Client: The target is a pectinesterase inhibitor domain-containing protein from Oryza, and the binder is a minibinder of 69 residues.
Target sequence: MEKPTILSVVTLSLTAAFLLTGGDACDGAPRMSAVDACKQASTADVMWQLCVRMLGTSPEPKEVTCYVFTAMNSNIEQYVISYEAADKVRQDASSSQQLSTACDTCMRNYDVAKMKMVYSRDRLRSCDLSAETRVDLLAAVVAVDDCATLLLRAGGDKTPLHRMVLLDRDRAVLLLRLAILLLPNKS
Starting binder: MSKFTKEQRFLIILAKIIVDDYKNGDPDAVKEEALSVKNRLAKALGREDLVGDDIEVIEFLIEFVEENL

Predicted complex (target, then binder):
């Protein structure tokens, strides 16, 4: 039997290092409090408030990876809700044809955005923070903003749906900005 | 999709968010980032003549991109 003592020591060392980092173990990931992460990711007070609602206000430093994962889950959850809301507006007899068509397009955009987010989350689980992840997160932001623009053009800008889509856009931007904190490449 | 890269679309989306907060929130808190995004957007659109300290140009740049999407 090959050196079970050596294997035991390596296993314990890796376990101990994992426990000491206090979360997802992506080597070299920055650590900061949730408040500090939100301060760096937010471009506006409304985005900061939304970020704090997603991540909390714990002063305990964690790997930024944890915050990105939390934001990905929050985005995915909201995409399902907004998809359903768009479907209800699409089917509403009082909706104009233009608004109904915009909602149909929104539903397809949300399916694409959700797919991109799920792929990015899978990559994050293996600490894959390549340019491909950035492109997919950016594509999700654009897809949600396209929906907001279509709703505005269709006269839906005062509806609860338009407000939901704008918040979804803000969440997607926050996610991308949090993910950028993990990317060491500045160019 | 054909006229603007996704990076340019992202800058516009950031600009929309910042303009809303600048108007409805604390403009001093966001002013530095708003100028940064405006200048990056001006450069990306080939309008280096609009780079500078005039933050109000950001709304003109947003409108230009949205009219040409």
């Amino acid at each position: 039997m090959e050196k079970p003592t050596i294997l035991s020591v390596v296993t314990l060392s890796l376990t101990a290092a994992f426990l000491l980092t206090g979360g997802d173990a992506c080597d070299g990931a920055p650590r900061m409090s949730a408040v500090d992460a939100c301060k760096q990711a937010s471009t506006a007070d409304v985005m900061w408030q939304l970020c704090v609602r997603m991540l909390g206000t714990s002063p305990e430093p964690k790997e930024v990876t944890c915050y990105v994962f939390t934001a990905m889950n929050s985005n995915i959850e909201q995409y399902v809700i907004s998809y359903e809301a768009a479907d209800k507006v699409r089917q509403d007899a009082s909706s104009s044809q233009q608004l109904s068509t915009a909602c149909d397009t929104c539903m397809r955009n949300y399916d694409v955005a959700k797919m991109k987010m799920v792929y990015s989350r899978d990559r994050l689980r293996s600490c894959d923070l390549s340019a491909e992840t950035r492109v997919d997160l950016l594509a999700a932001v654009v897809a949600v903003d396209d929906c907001a623009t279509l709703l505005l053009r269709a006269g839906g800008d005062k509806t609860p749906l338009h407000r939901m889509v704008l918040l979804d856009r803000d969440r997607a931007v926050l996610l991308l900005r949090l993910a950028i904190l993990l990317l060491p490449n500045k160019s | 999709m054909s006229k603007f890269t996704k990076e340019q679309r992202f800058l516009i989306i950031l600009a929309k968010i910042i303009v809303d907060d600048y108007k409805n929130g604390d403009p001093d808190a966001v002013k530095e980032e708003a100028l940064s995004v405006k200048n990056r957007l001006a450069k990306a659109l080939g309008r280096e003549d609009l780079v500078g300290d005039d933050i109000e140009v950001i709304e003109f740049l947003i409108e230009f991109v949205e009219e040409n999407l």
Every structure and every change in binding discussed here is computed, not measured. All mutations are in the binder. The first is F10A, in helix 1. How does it compare with the start?

Consultant: The variant is less likely to bind, by the model. Neither version settles into a trustworthy predicted pose, so there are no contacts to compare. A plausible reason is size: alanine gives up the large aromatic side chain of Phe10. The start remains the current lead, with Phe10 in place.

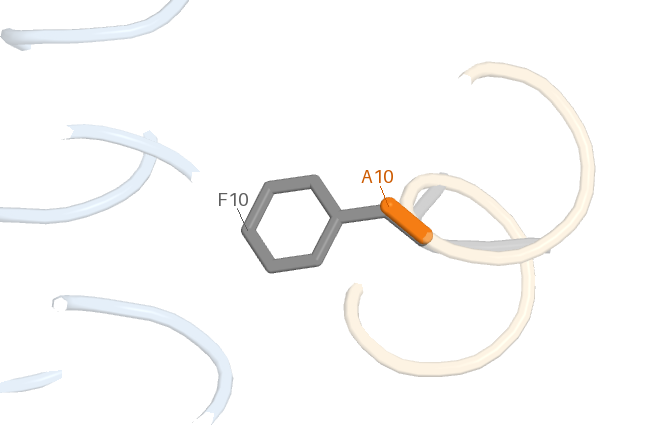
Close-up of F10A, with the old binder laid onto the new pose, the old side chain in gray and the new one in orange; no target residue is close enough to be drawn. Throughout, dashed lines are the polar contacts of just the one model drawn; only those that persist from model to model count as bonds in the text.

Client: And F10Y, at the same position?

Consultant: Predicted affinity rises, and F10Y becomes the current lead. A dependable pose now appears, in which Tyr10 lies against the target's Leu138 and Leu176 and hydrogen-bonds to its Arg177. Tyrosine keeps the aromatic ring of phenylalanine and adds a polar hydroxyl, which probably suits a site where greasy leucines sit beside an arginine.

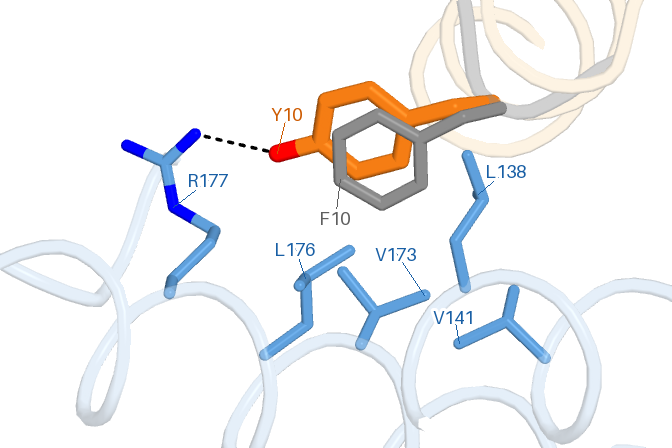
Close-up of F10Y, with target residues Leu138, Leu176 and Arg177 among those drawn.

Client: Next is E32D, in helix 2. Does shortening that acid matter?

Consultant: It is predicted to be harmless, with no real change in either direction. Neither Glu32 nor Asp32 holds a lasting contact with the target, and the negative charge is kept, so a flat result is unsurprising. The mutation is not carried forward.

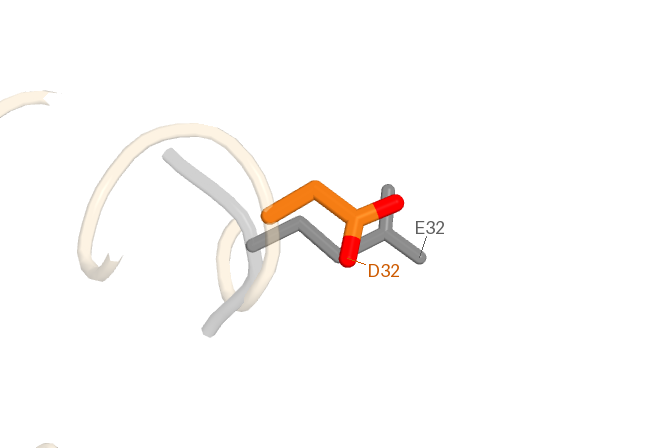
Close-up of E32D, where no target residue is close enough to be drawn.

Client: What about K6N + Y10N, two changes in helix 1?

Consultant: This pair is predicted to be very harmful, and the dependable pose is lost. In the current lead, Lys6 rests on the target's Leu138 and Ala139, while Tyr10 covers Leu138 and Leu176 and bonds to Arg177. Asparagine is short and polar, so it probably covers those nonpolar residues poorly. The two mutations came together, so the damage can't be divided between them. The lead keeps Lys6 and Tyr10.

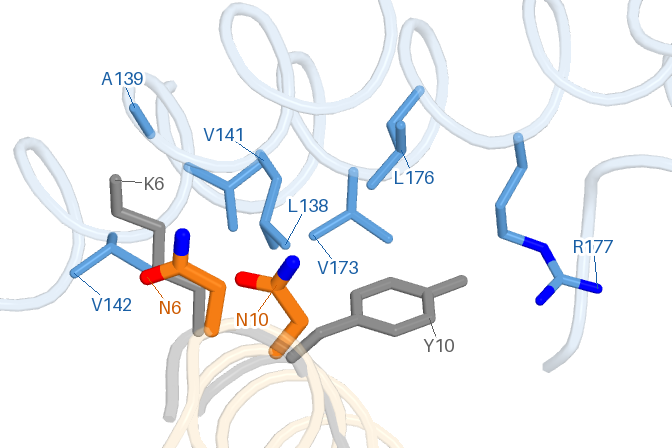
Close-up of K6N + Y10N, with the variant laid onto the earlier design's pose and target residues Leu138, Ala139, Leu176 and Arg177 among those drawn.

Client: Then E33Q, in helix 2, which swaps an acid for its neutral counterpart?

Consultant: By the score it is far inferior to the current lead. Glu33 sits against the target's Thr43, and with Gln33 the model no longer offers a pose to rely on. The side chains are nearly the same size, and that single contact doesn't explain so large a drop. Glu33 stays for now.

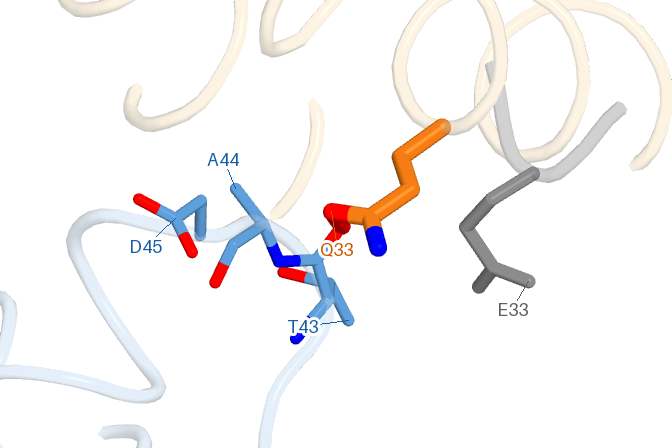
Close-up of E33Q, with target residues Thr43, Ala44 and Asp45 drawn.

Client: Y10E + L14M, both in helix 1?

Consultant: Predicted affinity falls steeply, again without a dependable pose. Tyr10 has the leucine contacts and the Arg177 bond already described; Leu14 only grazes the target's Thr43, Val173 and Arg177. Placing a charged glutamate among leucines is the likelier problem, but this variant alone can't separate the two mutations. Neither is kept.

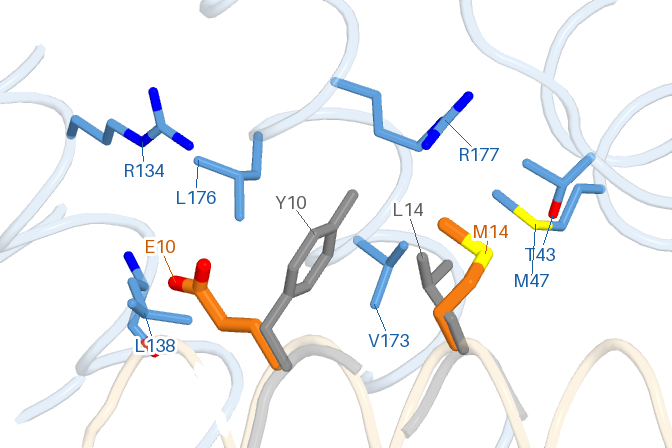
Close-up of Y10E + L14M, with the variant laid onto the earlier design's pose and target residues Leu138, Val173, Leu176 and Arg177 among those drawn.

Client: K6L + E33Q brings back the glutamine, now with a leucine at position 6. What does the model say?

Consultant: The pair is far more likely to bind, by the model, and both mutations enter the current lead. Leu6 keeps the contacts with the target's Leu138 and Ala139 and adds Val142; Ile13 also reaches Val142, and Gln33 still touches Thr43. A nonpolar side chain probably fits that greasy patch better than lysine. E33Q did badly by itself, so it is unlikely to be the whole source of the gain, but K6L has not been tested alone.

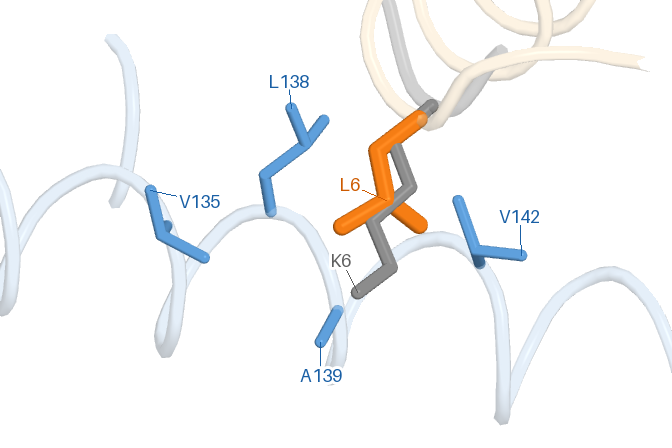
Close-up of K6L, from the variant K6L + E33Q, with target residues Val135, Leu138, Ala139 and Val142 drawn.

Client: How does D21P do, towards the end of helix 1?

Consultant: It makes no clear difference by the score, so Asp21 stays. Asp21 touches the target's Ala44, and its side chain hydrogen-bonds to the backbone of Asp45; Pro21 has neither contact. Gln33 also loses Thr43. In exchange, the binder's Lys23 reaches Val46 and forms a salt bridge with the target's Asp170, though it also comes near Arg169, another positive charge. The new salt bridge may offset what is lost.

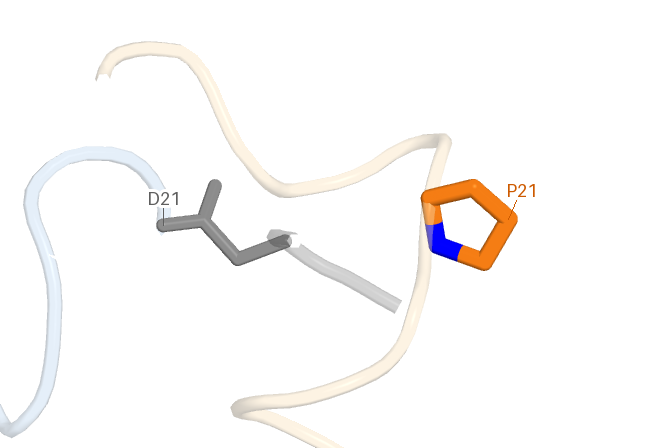
Close-up of D21P, with the old binder laid onto the new pose; no target residue is close enough to be drawn.

Client: I18F, also in helix 1, puts a larger aromatic side chain in place of isoleucine. Better or worse?

Consultant: It is superior by the score, and Phe18 joins the current lead. The contacts don't show why. Ile18 only brushes the target's Thr43, and Phe18 has no lasting contact at all. Elsewhere, Ile17 gives up Val173 and Gln33 no longer packs against Thr43. The benefit may lie within the binder itself, but nothing here demonstrates that.

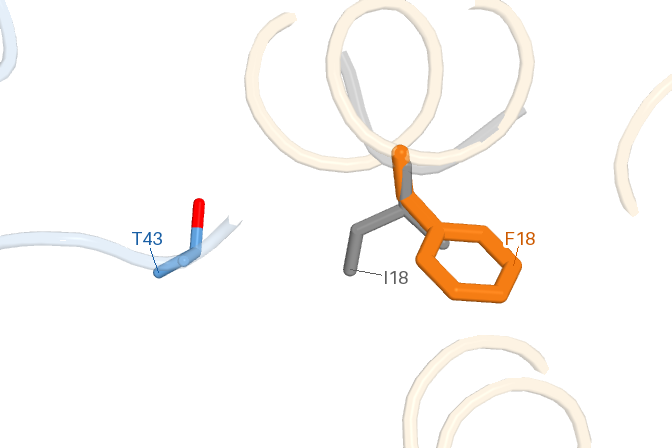
Close-up of I18F, with target residue Thr43 drawn.

Client: I13M trades one nonpolar side chain for another. Is it tolerated?

Consultant: No, it is predicted to be strongly harmful. Yet Met13 touches the same target residues as Ile13: Val141, Val142, Asp145 and Arg169. The visible losses are elsewhere, where Leu6 no longer meets Ala139 and Glu66 moves away from Asp145, which shares its negative charge. These changes don't account for the size of the drop. Ile13 is retained.

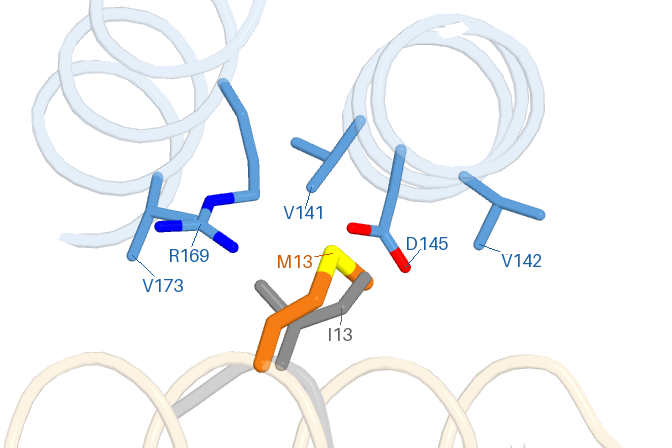
Close-up of I13M, with target residues Val141, Val142, Asp145 and Arg169 among those drawn.

Client: Y10Q + I13L changes two helix 1 positions at once. What happens?

Consultant: The variant is much less likely to bind, by the model, and no trustworthy pose remains. Tyr10 contributes Leu138, Leu176 and the bond to Arg177; Ile13 contributes the four contacts just listed. Glutamine lacks tyrosine's aromatic ring, which may weaken the hold on the leucines, but the share owed to each mutation is unknown. The lead is unchanged.

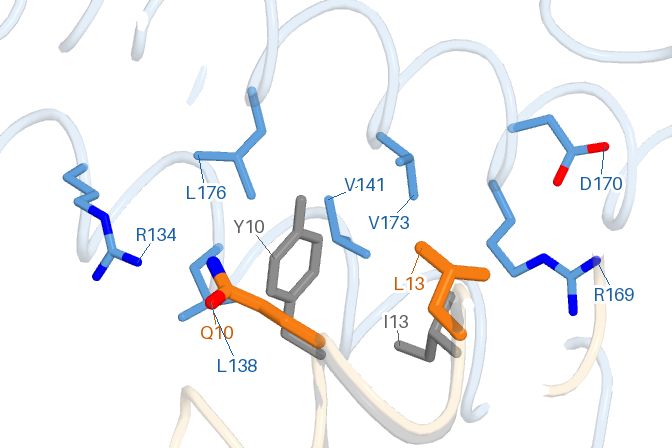
Close-up of Y10Q + I13L, with the variant laid onto the earlier design's pose and target residues Leu138, Val141, Arg169 and Leu176 among those drawn.

Client: Y10E by itself, then?

Consultant: Predicted affinity drops sharply, this time with a single mutation to answer for it. Glu10 still lies against Leu138 and Leu176 and gains a salt bridge with the target's Arg134. However, the bond to Arg177 goes, the binder's Glu7 loses its own salt bridge with Arg134, and Leu6 loses Ala139. The new charge pair seems to replace an old one rather than add to it. Tyr10 stays.

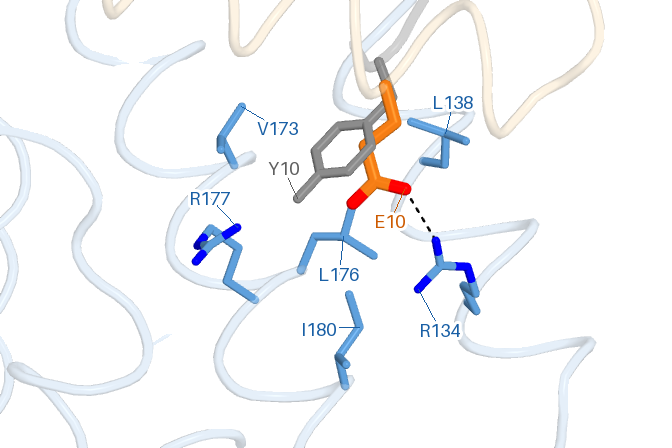
Close-up of Y10E, with target residues Arg134, Leu138, Leu176 and Arg177 among those drawn.

Client: L69K is at the very last residue, in a loop. Does the end of the chain matter?

Consultant: By the score it does: the variant is far inferior. Leu69 only skims the target's Asp146, whereas Lys69 skims Arg153, and Leu6 again loses Ala139. Lysine near arginine sets two positive charges close together, which may hurt, but such faint contacts hardly explain a fall this large. Leu69 is kept.

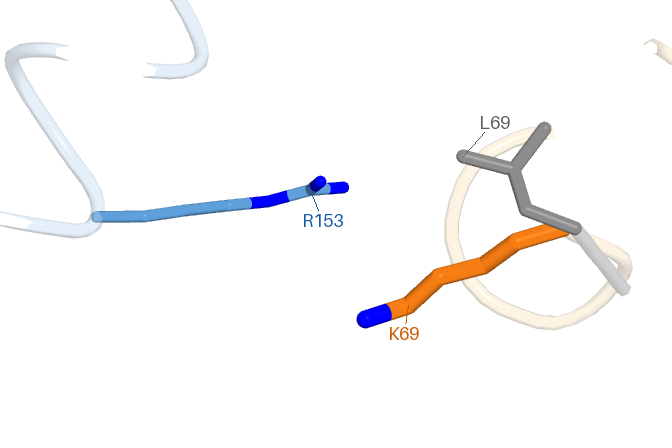
Close-up of L69K, with the old binder laid onto the new pose and target residue Arg153 drawn.

Client: And I17L, back in helix 1?

Consultant: It is predicted to be neutral, so the current lead keeps Ile17. That residue touches the target's Met47 and Asp170; Leu17 holds on to Met47 only, and Ile13 loses Val141 and Val142. The two side chains are equally greasy and similar in size, which may be why the swap is tolerated, although the lost contacts might have suggested a penalty.

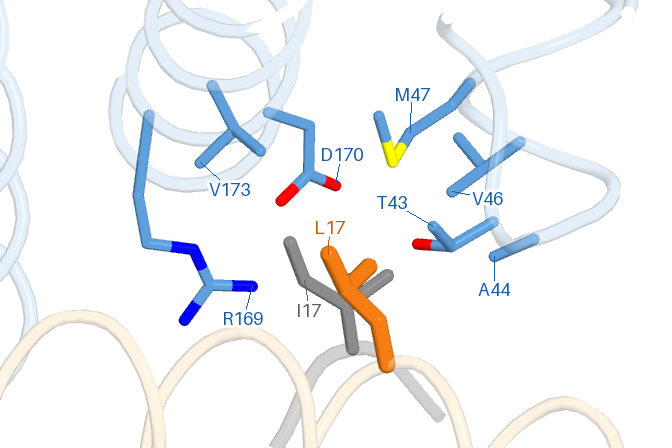
Close-up of I17L, with target residues Met47, Asp170 and Val173 among those drawn.

Client: K16R + E66Q pairs a change in helix 1 with one in helix 3. How does it rank?

Consultant: Far below the current lead, so it is predicted to be harmful. Arg16 preserves what Lys16 does: a salt bridge with the target's Asp145, close to the like-charged Arg169. Glu66 sits near Asp145, and its backbone hydrogen-bonds to Arg153; Gln66 has no lasting contact. Tyr10 also loses its bond to Arg177, and Asp21 its bond to the Asp45 backbone. Phe18 gains Thr43 and Val30 gains Ala44. The lost polar contacts may outweigh these gains, but neither mutation can be blamed separately.

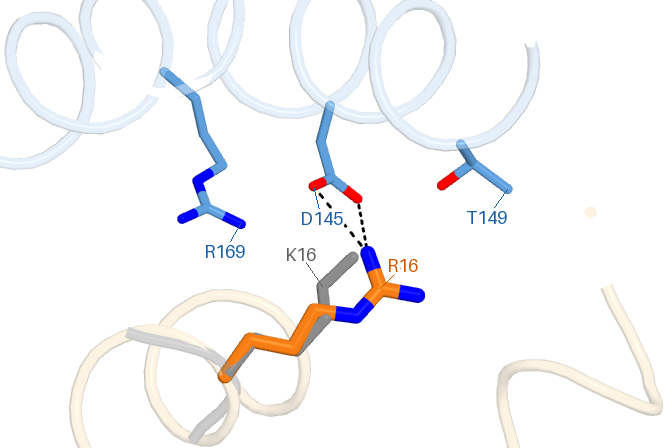
Close-up of K16R, from the variant K16R + E66Q, with target residues Asp145, Thr149 and Arg169 drawn.

Client: Which design finishes on top, and what does this target want from a binder?

Consultant: The best design is the start plus F10Y, K6L, E33Q and I18F, predicted to be far superior to the start, with a confident interface.
Final binder: MSKFTLEQRYLIILAKIFVDDYKNGDPDAVKEQALSVKNRLAKALGREDLVGDDIEVIEFLIEFVEENL

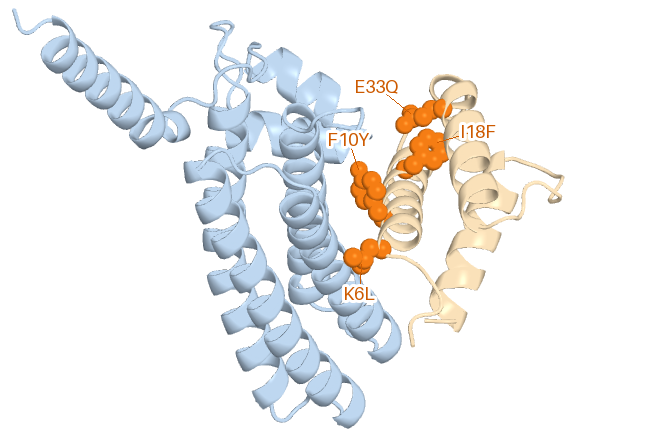
The whole final complex, with the target in pale blue, the binder in pale orange and the side chains that differ from the start as orange spheres.

Consultant: Helix 1 carries most of the interface. At position 10 the predictions favor tyrosine, which pairs an aromatic ring for Leu138 and Leu176 with a polar group for Arg177. Phenylalanine and alanine rank lower, glutamate fails alone, and asparagine and glutamine fail in pairs. At position 6 they favor a nonpolar side chain against Leu138, Ala139 and Val142, though leucine was tested only alongside E33Q. Position 13 favors isoleucine over methionine; leucine there was tried only with Y10Q. Position 17 accepts isoleucine or leucine.

Around this greasy strip, charges should face their opposites: Glu7 meets Arg134, Arg9 meets Asp145 and Asp146, and Lys16 meets Asp145. Glu7 and Arg9 were never varied, so their importance is inferred from contacts alone. Asp21 bonds to the Asp45 backbone, yet proline there costs nothing clear. Gln33 is favored only in the company of later changes, and Phe18 helps without a visible contact.

The predictions advise against an acid at position 10 or a lysine at 69, and urge caution in changing Lys16 and Glu66 together.